# Nanobody substitutions against ThiS

The target is the thiamine biosynthesis protein ThiS from Spirochaetota.

Target sequence: MRLKMNIKVNGEIIEIEENLSLIQFLQNKNIPEKKIIIEKNKTILSDLNAFLKEGDVLEIIRLVGGG

Starting nanobody, numbered sequentially along the chain: QVQLVESGGGLVQAGDSLRLSCAASGRTDSILFMAWFRQAPGKEREFVAAILWSGDFTYYADSVRGRFTISKDNAKNTVNLRMNSLKSEDTAIYYCAALRRGGSEPLGDPSSYAYWGQGTQVTVSS

Structure prediction before any mutation:
Amino acid sequence: MRLKMNIKVNGEIIEIEENLSLIQFLQNKNIPEKKIIIEKNKTILSDLNAFLKEGDVLEIIRLVGGG
Amino acid sequence: QVQLVESGGGLVQAGDSLRLSCAASGRTDSILFMAWFRQAPGKEREFVAAILWSGDFTYYADSVRGRFTISKDNAKNTVNLRMNSLKSEDTAIYYCAALRRGGSEPLGDPSSYAYWGQGTQVTVSS
């Protein structure tokens, strides 16, 4: 049995496993780690190995788009 | 809601510099990025530069990198665009735009931005 927690990503609350790292989260969602910016709790996050915590607020922004 | 007002446009000659300003008011705590876009006659609105509202990150279109500088003054709720070495190709209406938190789309796509100013004309003559 694995414990769950909630985080907010781009305004949407999602349920994830506890002790999930940011890089694991990106991989699980098939989000490429290149050419994105991640703001966690209003701070730019550069360490993708950091663990996510209950109530974390992420803004994931793509730098390169079709626009 | 957020209100954006641009200023500083004008007529200049190629090689000149010009500084645009954008004043933001209202719920500015909801802003993630501020950006400049421009639209030349007969063309679609294109991305110029963006700055993270809460930090020091900036991002530029390739066509302006090294010539334009985006900056902010959080105390005055303003964003500025310093345009150096202007070319006739830089002639356009320049728009200030704000990307809100919770609406994640590509930084360079106009559809990512919830709030827009009315624009300020920049004309660069030879």

All structures and binding effects described here are computed predictions, and none has been measured.

## Round 1

Y59E+R101K+E105G makes predicted binding much weaker. In the starting design, Y59 in CDR2 rests on target L63, while R101 and E105 in CDR3 form salt bridges with target E39 and R62, respectively. The variant cannot be placed reliably, so its contacts are unknown. A carboxylate beside a leucine, a shorter cation and a deleted acid could each contribute. The starting design remains the incumbent.

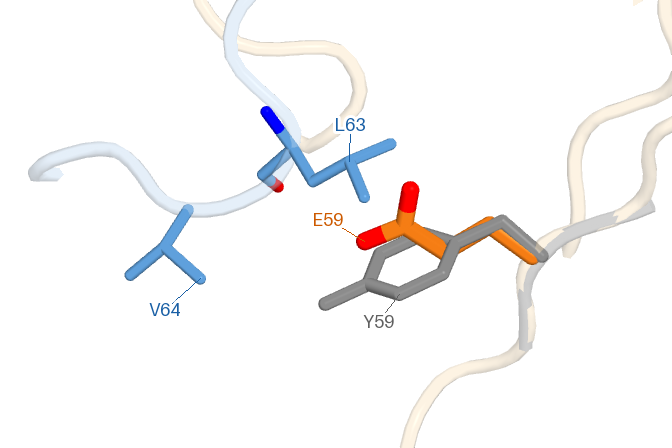
Y59E is overlaid on the earlier design's pose, with the old side chain gray, the new one orange, and target L63 and V64 blue. Throughout, dashed lines are the polar contacts of just the one model drawn; the text goes by what most predictions agree on, which may be fewer bonds.

## Round 2

With F57Y+G108T, predicted binding is stronger. Binder G108 only grazes target G67, whereas T108 hydrogen-bonds to the backbone of target L63 through its own backbone and its hydroxyl. Y57 keeps the phenylalanine's contact with target I37 but leaves L63, and binder F33 and L107 come off target I61. The new hydrogen bonds plausibly outweigh the lost packing, although neither substitution is tested alone. This variant becomes the incumbent.

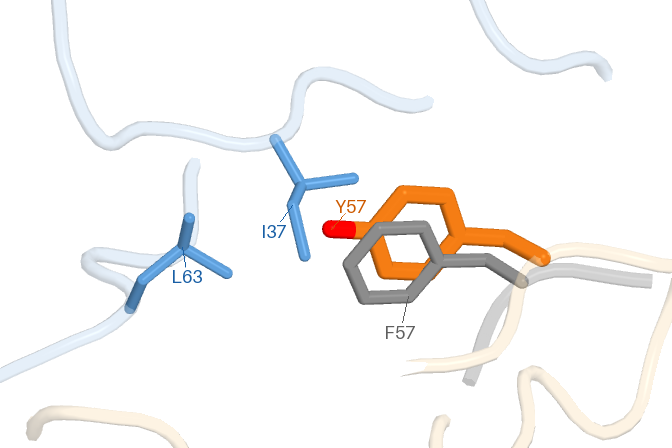
F57Y is shown with target I37 and L63.

## Round 3

The predicted effect of R101Y+T108K is strongly negative. Tyrosine cannot reproduce the salt bridge from R101 to target E39, and lysine lacks the hydroxyl that T108 offers the backbone of target L63. Either loss could matter, but that is an inference from the incumbent's contacts, since the variant has no dependable modelled placement.

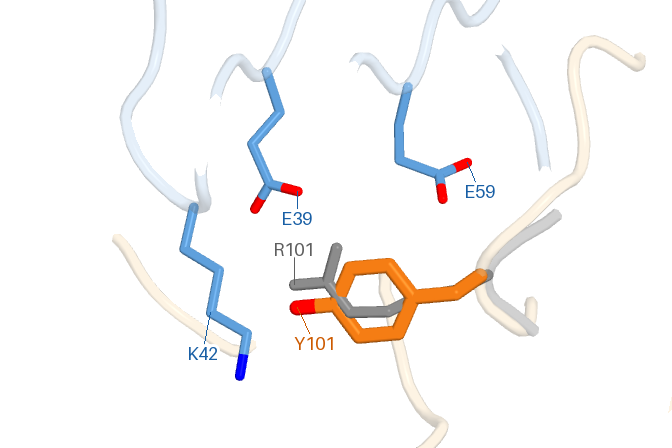
R101Y is superimposed on the earlier design's pose, beside target E39, K42 and E59.

## Round 4

G102L+P106A+L107V, all in CDR3, gives much weaker predicted binding. The backbone hydrogen bond from G102 to target E59 disappears, perhaps because leucine cannot fit where glycine does. P106 lies against target R62, V64 and G65, of which alanine reaches only V64. V107 retains the leucine's contacts and adds a backbone hydrogen bond with target L63, apparently too little to compensate.

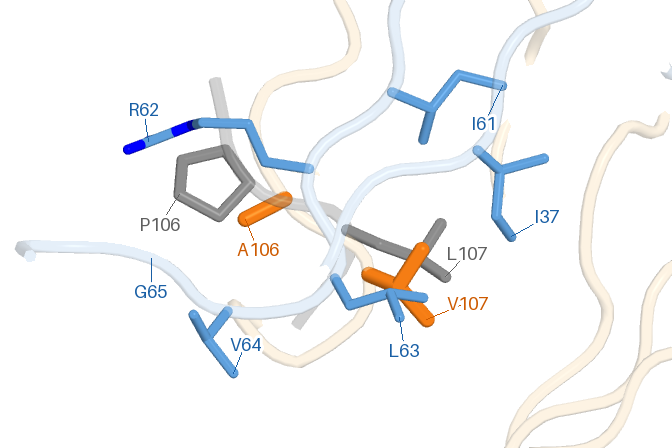
L107V and P106A appear with target I37 and the stretch from I61 to G65.

## Round 5

For F33W+Y59S+P106V, the predicted effect is large and negative. W33 in CDR1 still meets target I37, and V106 preserves the proline's contacts. Serine at binder position 59, however, loses the tyrosine's packing against target L63. Binder T108 also loses its main-chain pairing with that leucine, while E105 gains a pairing with target R62. A looser hold around L63 is a reasonable explanation, though the tryptophan's bulk may contribute.

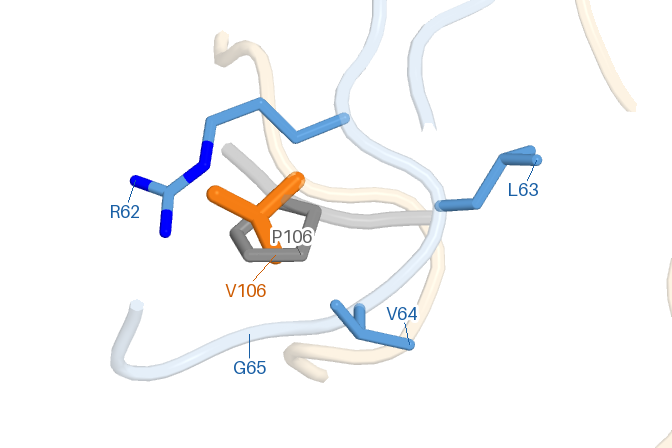
P106V is shown against target R62, L63, V64 and G65.

## Round 6

S54W+E105S+P106V has a positive predicted effect. In the incumbent, E105 only brushes target I61 and R62, so there is no longer a salt bridge to sacrifice. S105 sits against I61 and pairs with the R62 backbone, and V106 keeps the proline's partners. In CDR2, W54 trades the serine's hydrogen bond to target E39 for packing against target K42. Binder L32 also gains contact with target E39, and L107 with target I61. A better-seated CDR3 may explain the gain, and all three substitutions carry forward.

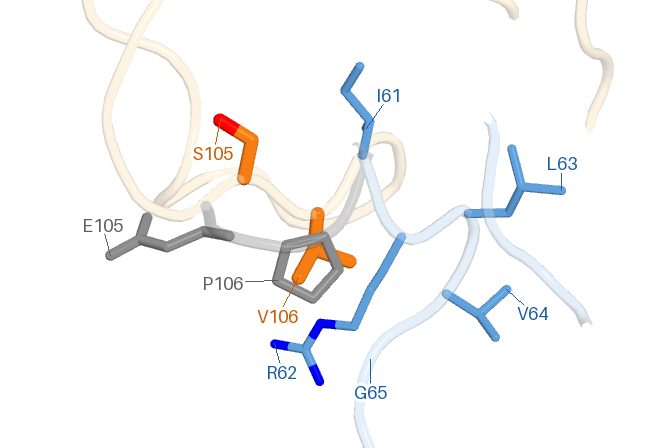
P106V and E105S are drawn alongside target residues I61 to G65.

## Round 7

Predicted binding is weaker with W54R+Y57F+T108P. Proline contacts target L63 and V64, but has neither the amide hydrogen nor the hydroxyl of T108, and the hydrogen bonds to L63 vanish. R54 loses the tryptophan's contact with target K42, possibly through charge repulsion, and F57 exchanges target I44 for L63 while keeping I37. Binder V106 also slips off target V64 and G65, suggesting that the disturbance spreads along CDR3.

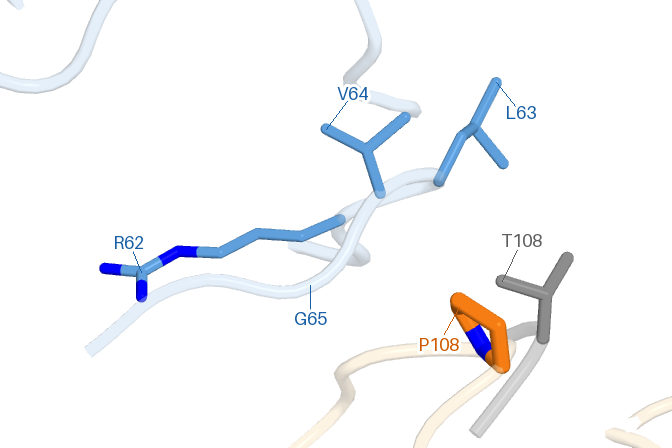
T108P appears beside target R62, L63, V64 and G65.

## Round 8

Y59S+T108P weakens predicted binding. Again P108 replaces hydrogen bonds to target L63 with nonpolar contact, and again S59 loses the packing that tyrosine supplies to that leucine. Binder L32, F33 and W54 shed contacts too, although R101 gains target K42. Each substitution has now appeared in two losing combinations, which points to the surroundings of L63 without isolating either one.

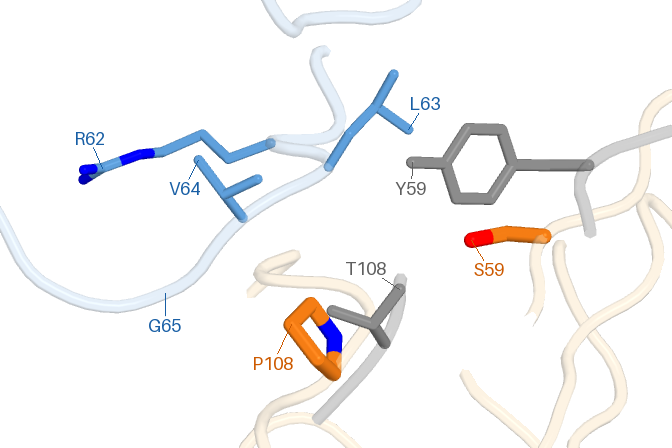
T108P and Y59S are shown with target residues R62 to G65.

## Round 9

L99I+S104E leaves predicted binding essentially unchanged. Binder position 99 makes no persistent target contact as either leucine or isoleucine, and E104 merely skims target N10, where S104 has no stable partner. Binder S105 and L107 lose their packing against target I61 at no evident net cost. Both substituted CDR3 positions look peripheral, and the incumbent stays.

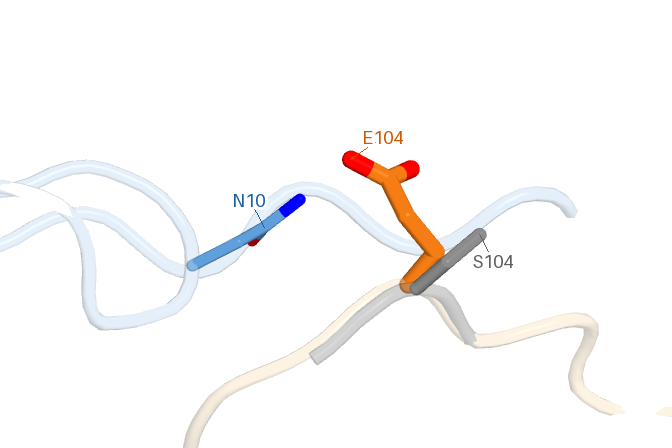
S104E is drawn with target N10.

## Round 10

W54S+D56G+L99I strengthens predicted binding. Restoring S54 recovers the hydrogen bond to target E39 while keeping contact with K42, so that contact does not need a large ring. G56 lightly touches target I44, where D56 has no lasting contact, and position 99 still has no partner. Binder Y57 gains target L63 and R101 gains target K42, while some packing against target E39 and I61 goes.

Since L99I was part of a neutral pair in round 9, the CDR2 changes are the likelier cause, with glycine perhaps letting the loop settle. The variant becomes the incumbent.

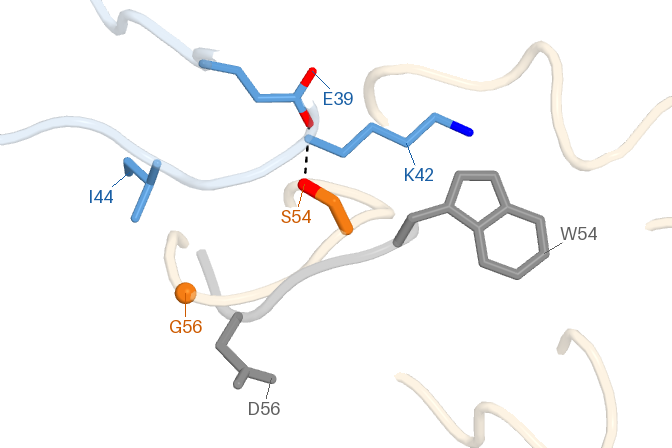
W54S and D56G appear with target E39, K42 and I44.

## Round 11

The predicted effect of G55V+S105Y+L107V is negative. Locally the changes look attractive: V55 makes fuller contact with target I44, Y105 lies against target N10, E59 and I61 and hydrogen-bonds to E59, and V107 keeps the leucine's partners. Binder R101 and G103 gain polar contacts as well. Against that, binder Y57 leaves target I44 and L63, and G102 loses its hydrogen bond to target E59. Those losses may dominate, but the contacts alone do not explain the result.

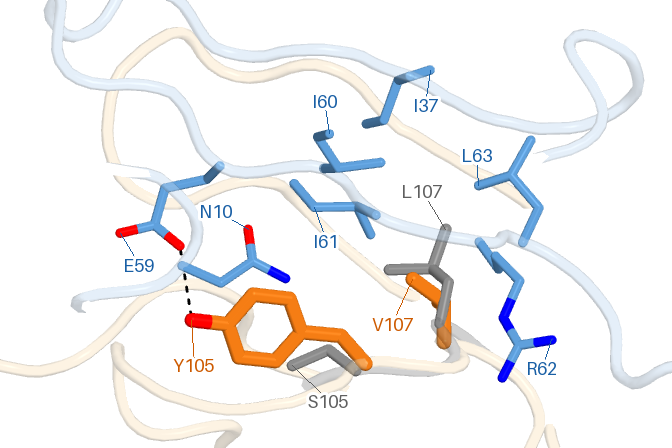
S105Y and L107V are shown with target N10, I37 and residues E59 to L63.

## Round 12

With G55Y+R101A+T108V, predicted binding is far weaker. Alanine removes the salt bridge from R101 to target E39. Valine, shaped like threonine, retains the main-chain pairing with target L63 and adds packing, but cannot make the hydroxyl's hydrogen bond. Y55 reaches target I44 and binder Y59 gains target I37, while Y57 comes away from I37 and L63. The added nonpolar contact seems a poor replacement for the lost polar interactions.

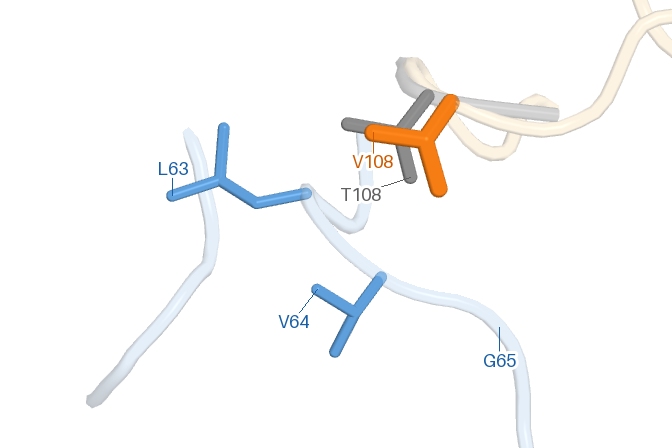
T108V is drawn next to target L63, V64 and G65.

## Round 13

F33Y+S54G+L107S has a strongly negative predicted effect. Y33 keeps target I61 but loses I37, and G54 gives up the serine's contacts with target E39 and K42. S107 still pairs with the backbone of target R62 and touches L63, though a small polar side chain probably covers that leucine less well. Binder Y57 and V106 also lose packing, so the damage may be shared across all three loops.

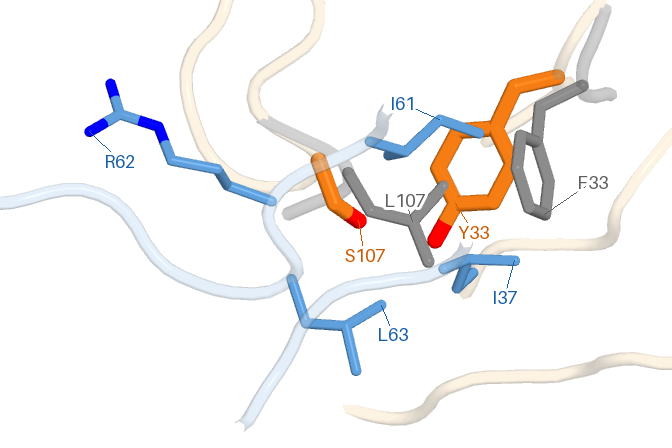
L107S and F33Y appear with target I37, I61, R62 and L63.

## Round 14

For D109S+S111E, the predicted effect is about neutral. Neither CDR3 position engages the target consistently before or after substitution, so moving a negative charge between them presumably matters little to the interface. The incumbent is retained.

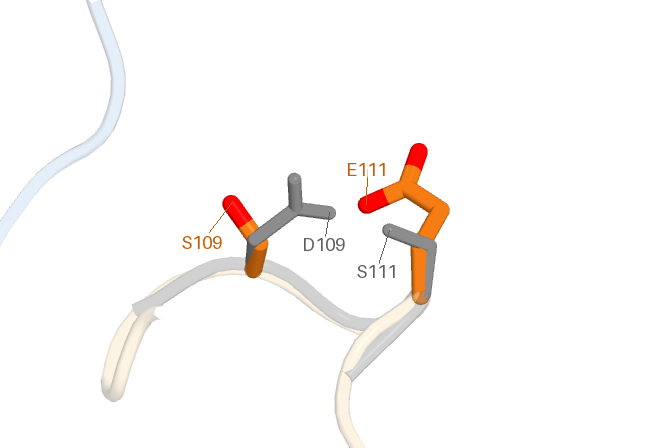
D109S and S111E are shown, with no target residue near enough to draw.

## Round 15

L32V+Y59L+G102A yields much weaker predicted binding. In the incumbent, L32 in CDR1 leans on target E59 and I61, binder Y59 covers target L63, and the G102 backbone hydrogen-bonds to target E59. The variant's position on the target is too uncertain to read new contacts. Shrinking two packing side chains while restricting a glycine may be more than the interface tolerates.

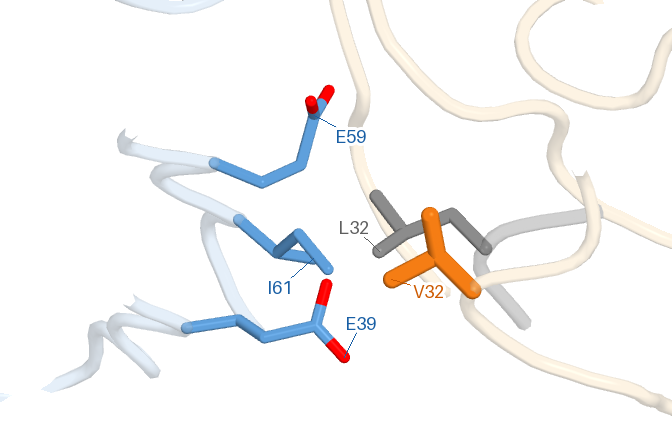
L32V is laid onto the earlier design's pose, with target E39, E59 and I61.

## Round 16

G55V+S105D+L107T weakens predicted binding sharply. D105 gains a salt bridge with target R62, V55 rests on target I44, and binder T108 adds a hydrogen bond to target G65. However, T107 loses the leucine's packing against target L63 and replaces main-chain pairing with R62 by a side-chain hydrogen bond to that backbone. Binder V106 leaves target R62 and V64, and Y57 leaves I44. The new salt bridge probably cannot repay the unseating of CDR3.

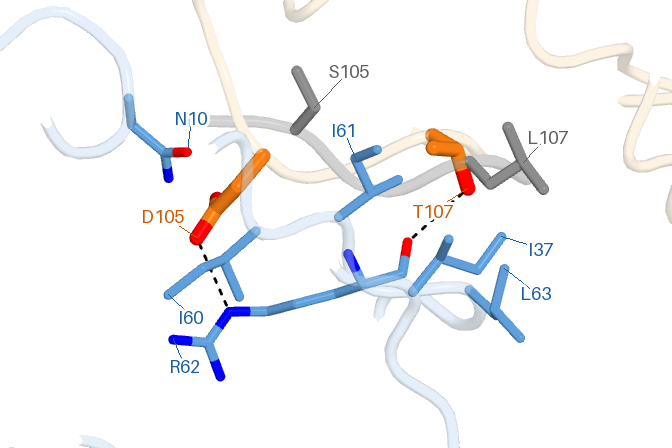
L107T and S105D are drawn with target N10, I37 and residues I60 to L63.

## The resulting design

The best design is the incumbent from round 10, which differs from the start by D56G+F57Y+L99I+E105S+P106V+G108T. Its predicted binding is much stronger than the starting nanobody's, and its interface is modelled with confidence.

Final sequence: QVQLVESGGGLVQAGDSLRLSCAASGRTDSILFMAWFRQAPGKEREFVAAILWSGGYTYYADSVRGRFTISKDNAKNTVNLRMNSLKSEDTAIYYCAAIRRGGSSVLTDPSSYAYWGQGTQVTVSS

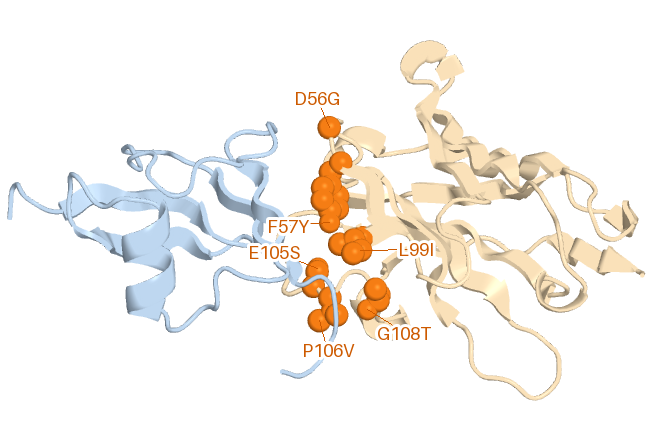
The whole final complex shows the target in pale blue and the binder in pale orange, with side chains that differ from the start as orange spheres.

## What ThiS wants from a binder

The predictions favor a CDR3 that runs along the target backbone, with S105 and L107 pairing with target R62 and T108 with target L63. The preferred side chains are a small neutral one at 105, valine or proline at 106, leucine at 107, and threonine at 108, whose hydroxyl adds its own hydrogen bond.

Around this segment they favor aliphatic and aromatic cover: binder L32 and F33 over target I61, F33 and Y57 over target I37, L52 and Y57 over target I44, and Y57 and Y59 over target L63. Target E39 is best served by arginine at binder 101 and a small hydroxyl at 54, and target E59 by the backbone of binder G102. Binder positions 99, 104, 109 and 111 appear tolerant of the changes tried.

The predictions disfavor combinations that replace binder R101 or G102, shrink Y59 or L107, enlarge G55, or remove the hydrogen bonding of T108. Because substitutions always came in groups, these individual preferences remain inferences. Across the rounds, extra contacts tend not to help when they come at the expense of CDR3's backbone hydrogen bonds.